User: The target is a thioester reductase (TE) domain-containing protein from Actinomycetota.

Target sequence: MIAEALAGKRVAVTGATGFLGTALVERLLRSVPDCELVLLVRPGRRASAADRARREIFRNDCFDRLRSEVGDRFDAEVERRVRVVAGDVAVDGLGLGDEDRPLFASADVVVHSGGRELRLARRHRSRGQSPRSGAGGRPAS

Starting nanobody, numbered sequentially along the chain: EVQLVESGGGLVQAGESLRLSCAASGSDSDYLIEGWYRQPPGKQREGVAAITFTGYKNYAESVKGRFAISKANAKNTVYLQMNSLRPEDTAVYYCKVIFGAKTYWGQGTQVTVSS

In silico complex, binder last:
């Protein structure tokens, strides 16, 4: 059902380096034929978003099975299906550069896998309902 | 719109077990992923366990072999069975689901493990 609905679609994911986001990326790549992923990743002080994605997402142990199944083709498969864009959900326009903004905006589906604890607003906040431009809120944790 | 209600937290002694529940109200279940996070006192929130739309399960290393995530789709409920609890498992436990394009969090349930 979900796999059929997303097959061949471009799926944007925020919070992809988080616990749930990483597991979701692996499952989308394994179980959803020909989906393309656009991962919003906050760059580090000395690491590009692409470097962080490689270290924190694609080297995660949850990819052990997929790496085993595709063998030497794993890096090529990731390169074919995944685009990493540098950004930050806490920044206006997600902090996307001019080249990346159209790519992220072209996604058929946006999945906000990050989350946040809001102190005073959590009693009246609509869960998952935010006036933000579709960017997922990821609370500091 | 989905609302999450966590339950099952409490005060227990080390070595005992608890089962947390997260009941979702609102829509029928086509969640992309469901999971549990915890926030220990004075520390950052951390992931504990996740279950994907295909039933694949992932665990934080510190809980592997002791905790088990499961779901009952007919009840829109995800469970976290926590066995062999340790004082360092003391935290507020949060349920999180991703449904469609939206992420939902529960309010949290306190788990306290005394030695």
């Amino acid at each position: 059902m979900i796999a059929e609905a997303l097959a061949g679609k471009r799926v944007a994911v925020t919070g992809a380096t988080g616990f749930l986001g990483t597991a979701l990326v692996e499952r989308l790549l394994r179980s959803v034929p020909d989906c393309e992923l656009v991962l919003l990743v906050r760059p580090g002080r000395r690491a590009s978003a692409a470097d962080r994605a490689r270290r924190e997402i694609f080297r995660n142990d949850c990819f052990d099975r997929l790496r085993s199944e595709v063998g030497d083709r794993f890096d090529a498969e990731v390169e074919r299906r995944v685009r990493v864009v540098a950004g930050d959900v806490a920044v206006d326009g997600l902090g996307l550069g001019d080249e990346d903004r159209p790519l992220f905006a072209s996604a058929d589906v946006v999945v906000h896998s990050g989350g946040r604890e809001l102190r005073l607003a959590r009693r009246h906040r609509s869960r998952g309902q935010s006036p933000r431009s579709g960017a997922g809120g990821r609370p500091a944790s | 719109e989905v609302q999450l209600v966590e339950s099952g937290g409490g005060l227990v002694q080390a070595g005992e077990s608890l089962r947390l529940s997260c009941a979702a109200s609102g829509s029928d279940s086509d969640y992309l992923i469901e999971g549990w996070y915890r926030q220990p006192p004075g520390k950052q929130r951390e992931g504990v366990a996740a279950i994907t739309f295909t039933g694949y399960k992932n665990y934080a290393e510190s809980v592997k072999g002791r905790f088990a995530i499961s779901k009952a789709n007919a009840k829109n409920t995800v469970y976290l069975q926590m066995n062999s609890l340790r004082p360092e498992d003391t935290a507020v436990y949060y349920c999180k689901v991703i449904f469609g394009a939206k992420t939902y969090w529960g309010q949290g349930t306190q788990v306290t493990v005394s030695s």

Reply: All structures and binding outcomes here are predicted, and none are measured.

User: Evaluate the binder with valine in place of Tyr56, phenylalanine in place of Gly100 and serine in place of Thr103: better, worse or equivalent?

Reply: Worse, by prediction, so the starting design remains the parent. In it, Tyr56 rests against target Arg27, Gly100 grazes target Val111, and Thr103 hydrogen-bonds to the backbone of target His112. The variant has no reliable pose, and the loss cannot be assigned to one mutation.

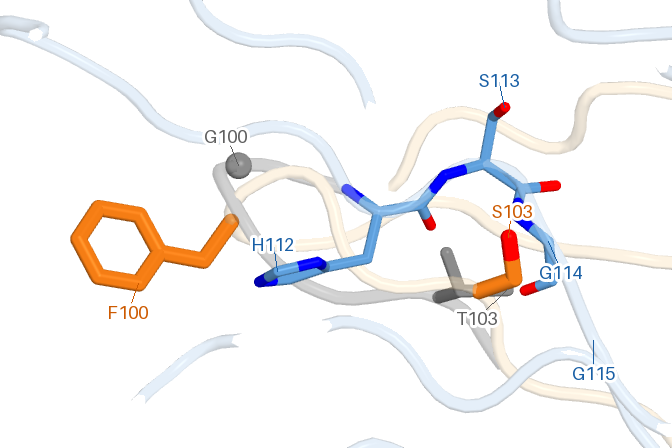
Phenylalanine in place of Gly100 and serine in place of Thr103, overlaid on the parent's pose near target His112 to Gly115, with old side chains gray, new ones orange and target residues blue. Each close-up shows one of several predicted models, with close polar atoms joined by dashes; only those that persist from model to model count as bonds in the text.

User: Would a variant with tryptophan in place of Leu32 and aspartate in place of Phe53 beat the parent?

Reply: Most likely, yes: it is predicted to bind better and becomes the parent. In CDR1, Leu32 touches target Ile2 and Val111, whereas Trp32, in a shifted pose, reaches Ile2, Leu24, Arg27 and Leu28. In CDR2, Phe53 lies against target Ile2, Arg27 and Leu28, while Asp53 forms a salt bridge with Arg27. The mutations may be complementary, with tryptophan covering the hydrophobic patch that phenylalanine leaves and aspartate pairing with the charge.

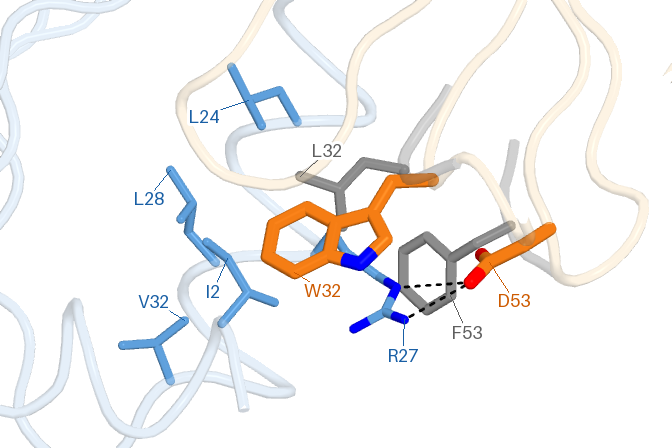
Tryptophan in place of Leu32 and aspartate in place of Phe53 near target Ile2, Leu24, Arg27 and Leu28, with the old binder overlaid on the new pose.

User: Is the binder worse with leucine in place of Gly35?

Reply: Yes, it is predicted to bind far worse, and the parent stays. Gly35, in CDR1, only brushes target Leu20, and the variant finds no convincing pose. Since glycine has no side chain, there may simply be no room for leucine.

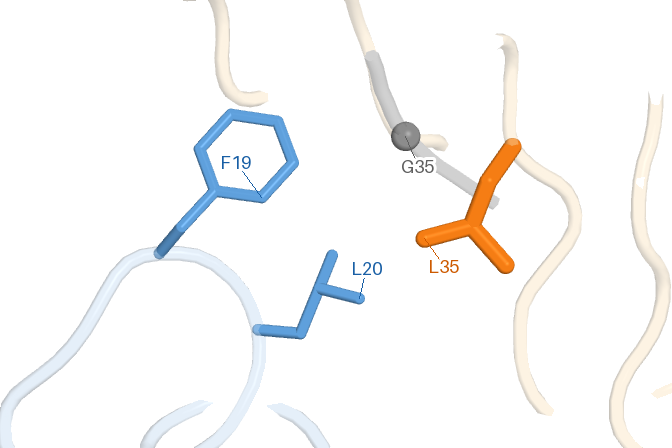
Leucine in place of Gly35, with target Phe19 and Leu20.

User: Does aspartate in place of Thr52 weaken or strengthen the binder's grip?

Reply: It greatly weakens the predicted grip, so this parent keeps threonine. Thr52, in CDR2, makes slight contact with target Ala23, and the variant cannot be placed reliably. In this parent's pose, a charge beside that nonpolar residue may lose water without gaining a partner.

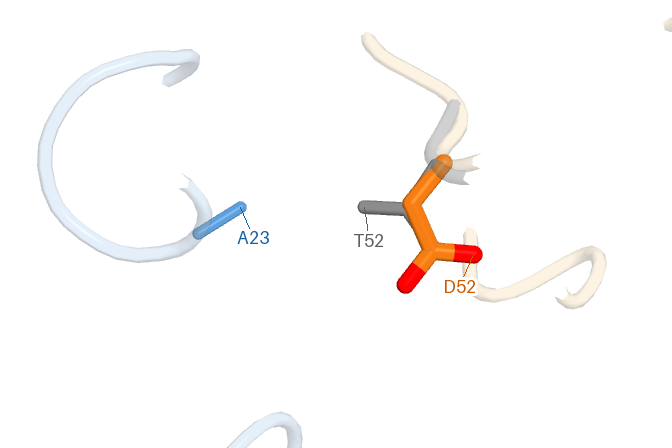
Aspartate in place of Thr52, overlaid on the parent's pose near target Ala23.

User: Is it deleterious to put isoleucine in place of Asn58, serine in place of Lys96 and alanine in place of Thr103?

Reply: No, it is predicted to be advantageous, and all three carry forward. Ile58 touches target Phe19 as asparagine does, but is plausibly a better partner for a hydrophobic ring. In CDR3, Ser96 has no steady contact, giving up lysine's hydrogen bonds to the target backbone from His112 to Gly114. Position 103 goes from grazing target Val111 and His112 to resting against Leu118. As the pose shifts, binder Asp30 and Asp53 gain salt bridges to target Arg27 and Arg30, respectively. No single mutation can take the credit.

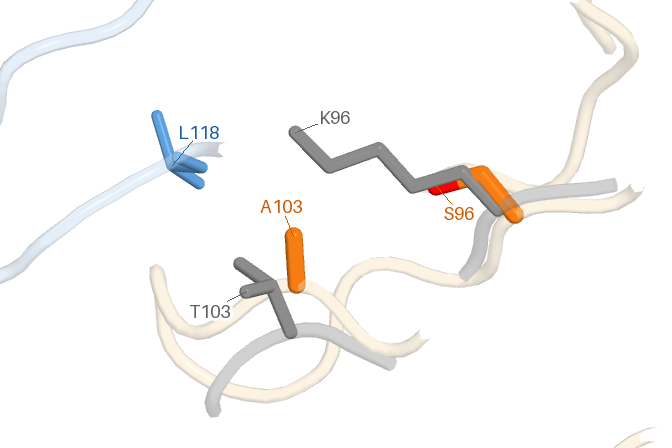
Serine in place of Lys96 and alanine in place of Thr103 near target Leu118, with the old binder overlaid on the new pose.

User: Evaluate valine in place of Asp53, phenylalanine in place of Tyr56 and arginine in place of Phe99.

Reply: A far worse binder in the prediction, so the parent stands. Valine cannot make Asp53's salt bridges to target Arg27 and Arg30, phenylalanine lacks the hydroxyl for Tyr56's hydrogen bond to target Asn60, and arginine puts a charge where Phe99 meets target Ile2. Any of these could matter, but there is no trustworthy pose to inspect.

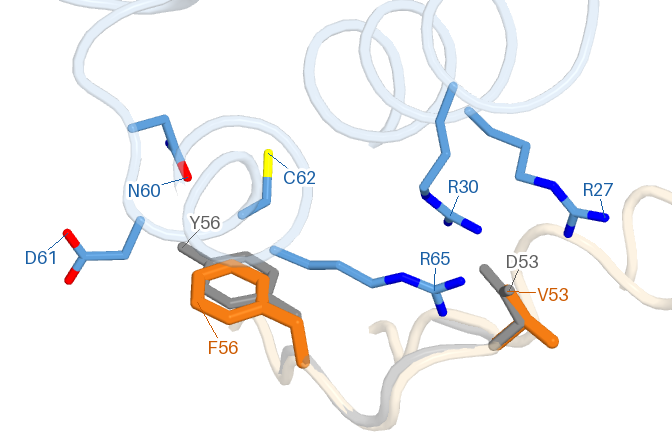
Phenylalanine in place of Tyr56 and valine in place of Asp53, overlaid on the parent's pose near target Arg27, Arg30 and Asn60 to Cys62.

User: Would arginine in place of Tyr56, glutamine in place of Ile58 and threonine in place of Gly100 beat the parent?

Reply: Probably not; the variant is predicted to fall far short and is dropped. Arg56 keeps tyrosine's contact with target Asp61 but loses Cys62 and the hydrogen bond to Asn60. Gln58 still meets target Phe19, though with a polar side chain, and Thr100 touches target Ile2 more fully than glycine does. The pose shifts and binder Asp30 loses its salt bridge to target Arg27, which may add to the cost.

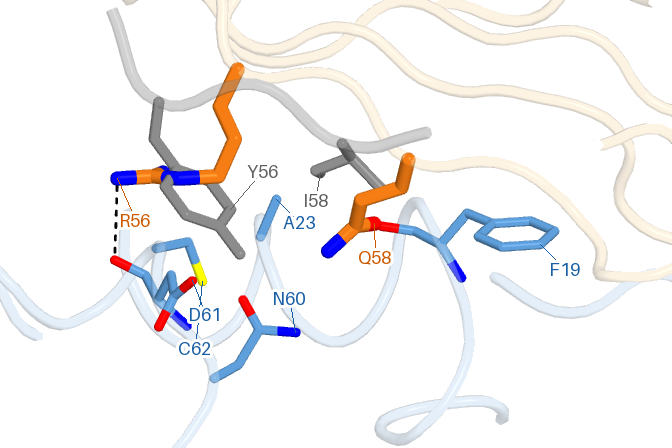
Arginine in place of Tyr56 and glutamine in place of Ile58, with target Phe19, Ala23 and Asn60 to Cys62.

User: Is the binder worse with valine in place of Trp32, tryptophan in place of Tyr56 and phenylalanine in place of Ile98?

Reply: Yes, modelled binding is far worse, and the parent is kept. There, Trp32 covers target Leu24, Arg27 and Leu28, Tyr56 meets target Asn60 to Cys62, and Ile98 touches target Leu20 and Leu118. Larger rings at 56 and 98 might crowd the interface, but without a dependable pose that is conjecture.

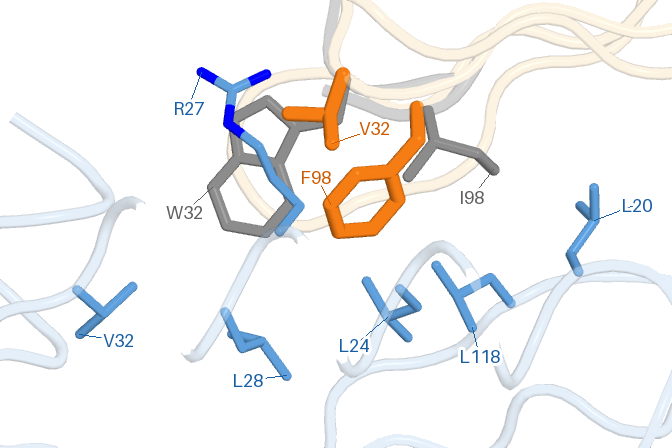
Valine in place of Trp32 and phenylalanine in place of Ile98, overlaid on the parent's pose near target Leu20, Leu24, Arg27, Leu28 and Leu118.

User: Do leucine in place of Trp32, proline in place of Ile33 and valine in place of Tyr56 weaken or strengthen the grip?

Reply: They strengthen the predicted grip, giving a new parent with a different pose. Leu32 keeps target Leu24 and exchanges Arg27 and Leu28 for Ile2. Pro33 adds target Leu20 to isoleucine's contacts with Ala23 and Leu24. Val56 keeps target Cys62 and exchanges Asn60 and Asp61 for Glu26. These smaller nonpolar side chains may together let the binder settle differently against the target helix.

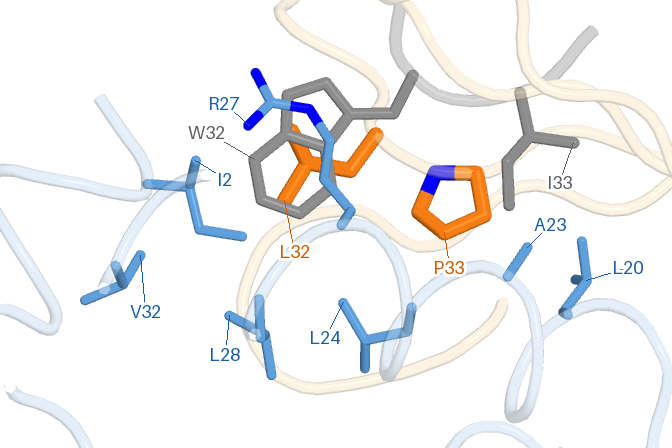
Leucine in place of Trp32 and proline in place of Ile33, with target Ile2, Leu20, Ala23, Leu24, Arg27 and Leu28.

User: Is asparagine in place of Ile58, with threonine in place of Ala101, deleterious?

Reply: Yes, severely so by prediction, and neither is kept. Ile58 spans target Phe19, Thr22, Ala23 and Cys62, while Asn58 reaches only Phe19. Thr101 touches target Leu6, Val109 and Val111 but loses alanine's backbone hydrogen bond with His112. The shift also removes hydrogen bonds from binder Tyr37 to the backbone of target Phe19 and Leu20, so the damage seems widespread.

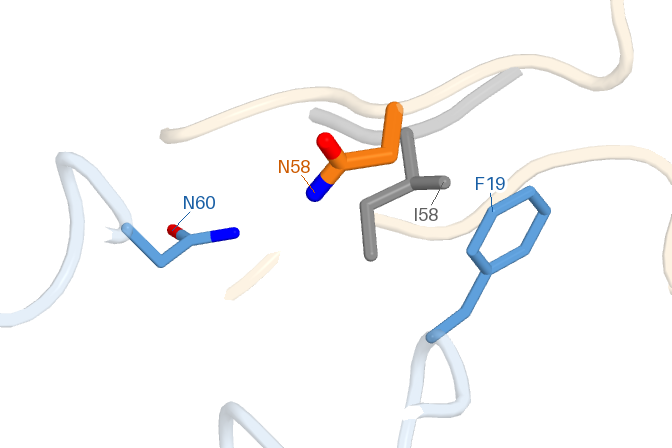
Asparagine in place of Ile58 near target Phe19 and Asn60, with the old binder overlaid on the new pose.

User: Evaluate tyrosine in place of Leu32 and methionine in place of Ile98.

Reply: A far worse binder, as computed, so the parent holds. Tyr32 retains target Ile2, and Met98 retains target Leu20 and Ser113, but the pose shifts and both positions lose target Leu24. Poorer coverage of that hydrophobic residue may contribute.

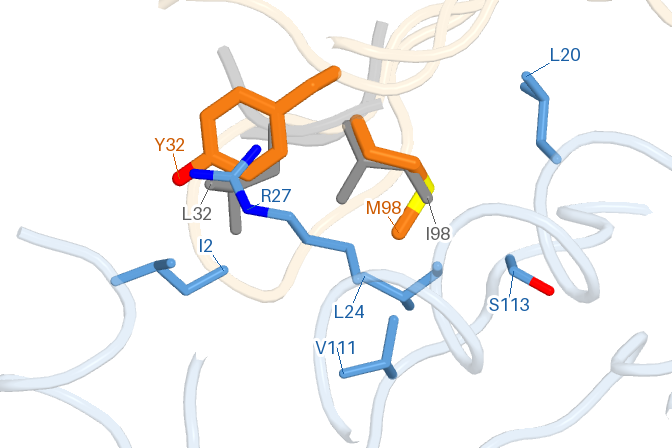
Methionine in place of Ile98 and tyrosine in place of Leu32, with target Ile2, Leu20, Leu24 and Ser113.

User: Would valine in place of Pro33, asparagine in place of Ile58 and serine in place of Ala103 beat the parent?

Reply: Probably not; it is expected to fall short, and the parent stays. Val33 keeps proline's contacts. Asn58 gains a hydrogen bond to target Asn60 but loses Thr22 and Ala23, while Ser103 adds one to the backbone of target His112 but loses Ser113. The new hydrogen bonds apparently do not repay the lost packing.

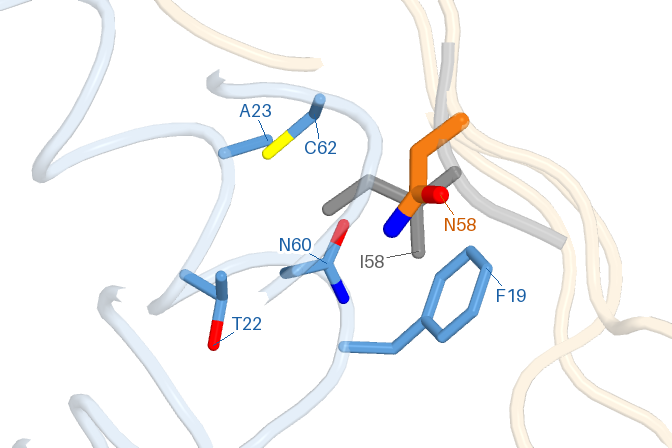
Asparagine in place of Ile58, with target Phe19, Thr22, Ala23, Asn60 and Cys62.

User: Is the binder worse with glycine in place of Asp53, leucine in place of Ile58 and tyrosine in place of Lys102?

Reply: No, it is predicted to bind about the same, which leaves the parent unchanged. Gly53 gives up the salt bridge to target Arg27. Leu58 keeps isoleucine's partners and adds target Asn60, and Tyr102 lies against target His112 and Ala135, where lysine only skims the surface. Gains and losses may cancel.

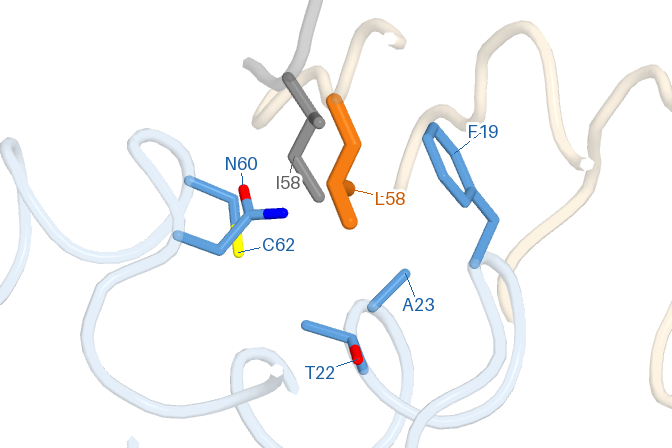
Leucine in place of Ile58, with target Phe19, Thr22, Ala23, Asn60 and Cys62.

User: Do tyrosine in place of Pro33, lysine in place of Val56 and tryptophan in place of Lys57 weaken or strengthen the grip?

Reply: They sharply weaken the modelled grip and are discarded. In the parent, Pro33 nestles against target Leu20, Ala23 and Leu24, Val56 meets target Glu26 and Cys62, and Lys57 grazes that cysteine. The larger replacements may not fit, though no credible pose emerges to show it.

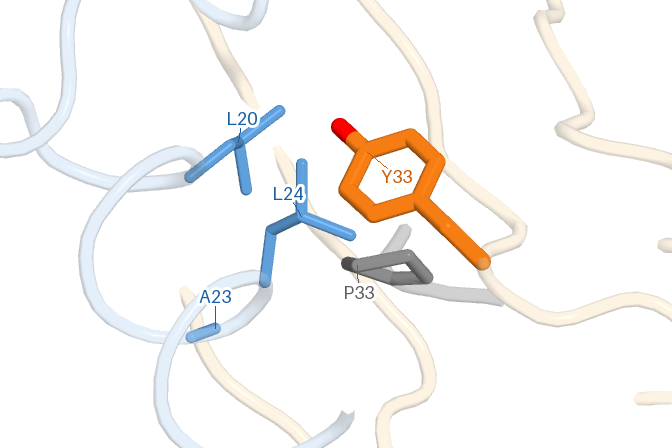
Tyrosine in place of Pro33, with target Leu20, Ala23 and Leu24.

User: Is aspartate in place of Thr52 deleterious in the current parent?

Reply: No, here it is predicted to be advantageous, and it carries forward. Thr52 rests on target Ala23, whereas Asp52 forms a salt bridge with target Arg30, despite the nearby negative charge of Glu26. The pose shifts, and binder Thr54 also hydrogen-bonds to that arginine, although Pro33 loses target Leu20 and Val56 loses target Glu26. The same mutation fares far worse in the earlier parent, so the intervening changes probably bring a charged partner within reach.

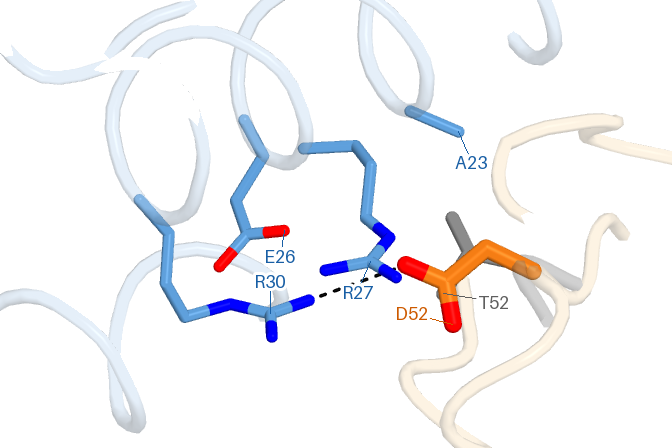
Aspartate in place of Thr52, with target Ala23, Glu26, Arg27 and Arg30.

User: Evaluate asparagine in place of Ile58 and lysine in place of Ser96.

Reply: A far worse binder by prediction, so neither reversion is kept. Ile58 contacts target Phe19, Thr22, Ala23, Asn60 and Cys62, while Ser96 just reaches target Leu20. The variant has no reliable pose. Asparagine probably sacrifices packing, and the long lysine may no longer suit the rearranged interface.

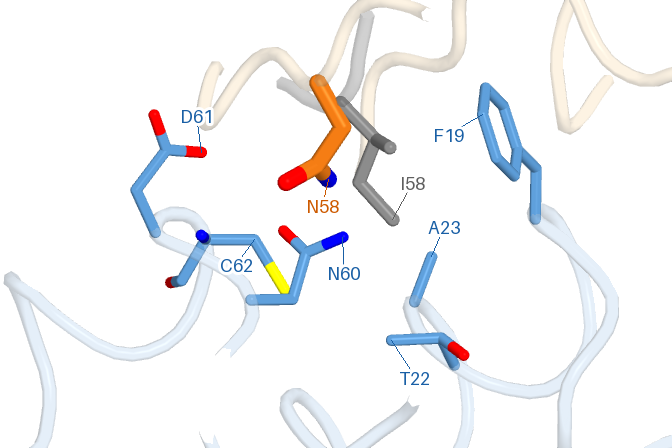
Asparagine in place of Ile58, overlaid on the parent's pose near target Phe19, Thr22, Ala23 and Asn60 to Cys62.

User: Which design is best overall?

Reply: The one carrying Pro33, Asp52, Asp53, Val56, Ile58, Ser96 and Ala103. It has a confidently modelled interface and is predicted to bind far better than the start.

Its sequence: EVQLVESGGGLVQAGESLRLSCAASGSDSDYLPEGWYRQPPGKQREGVAAIDDTGVKIYAESVKGRFAISKANAKNTVYLQMNSLRPEDTAVYYCSVIFGAKAYWGQGTQVTVSS

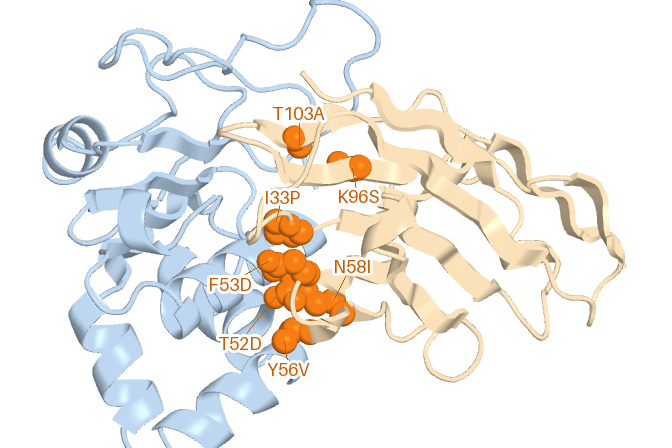
The whole final complex, with the target pale blue, the binder pale orange and side chains that differ from the start as orange spheres.

User: What does this target want from a binder?

Reply: The predictions favor nonpolar side chains along the target helix from Phe19 to Leu24: compact proline at binder position 33, isoleucine at 98, and isoleucine or perhaps leucine at 58, with Val56 nearby on target Cys62. They favor aspartates at 52 and 53 facing target Arg30 and Arg27, though Asp52 helps only in the later parent and one variant without Asp53 breaks even. Hydrogen bonds to the target backbone complete the interface, from binder Tyr37 to Phe19 and Leu20, and from the main chain of binder Ala101 and Ala103 to His112.

They disfavor leucine at binder position 35 and, apparently, a charge at 52 with no partner in reach. Polar residues at 58 and aromatic rings at 33 or 98 also look best avoided, though that evidence comes only from combined mutations.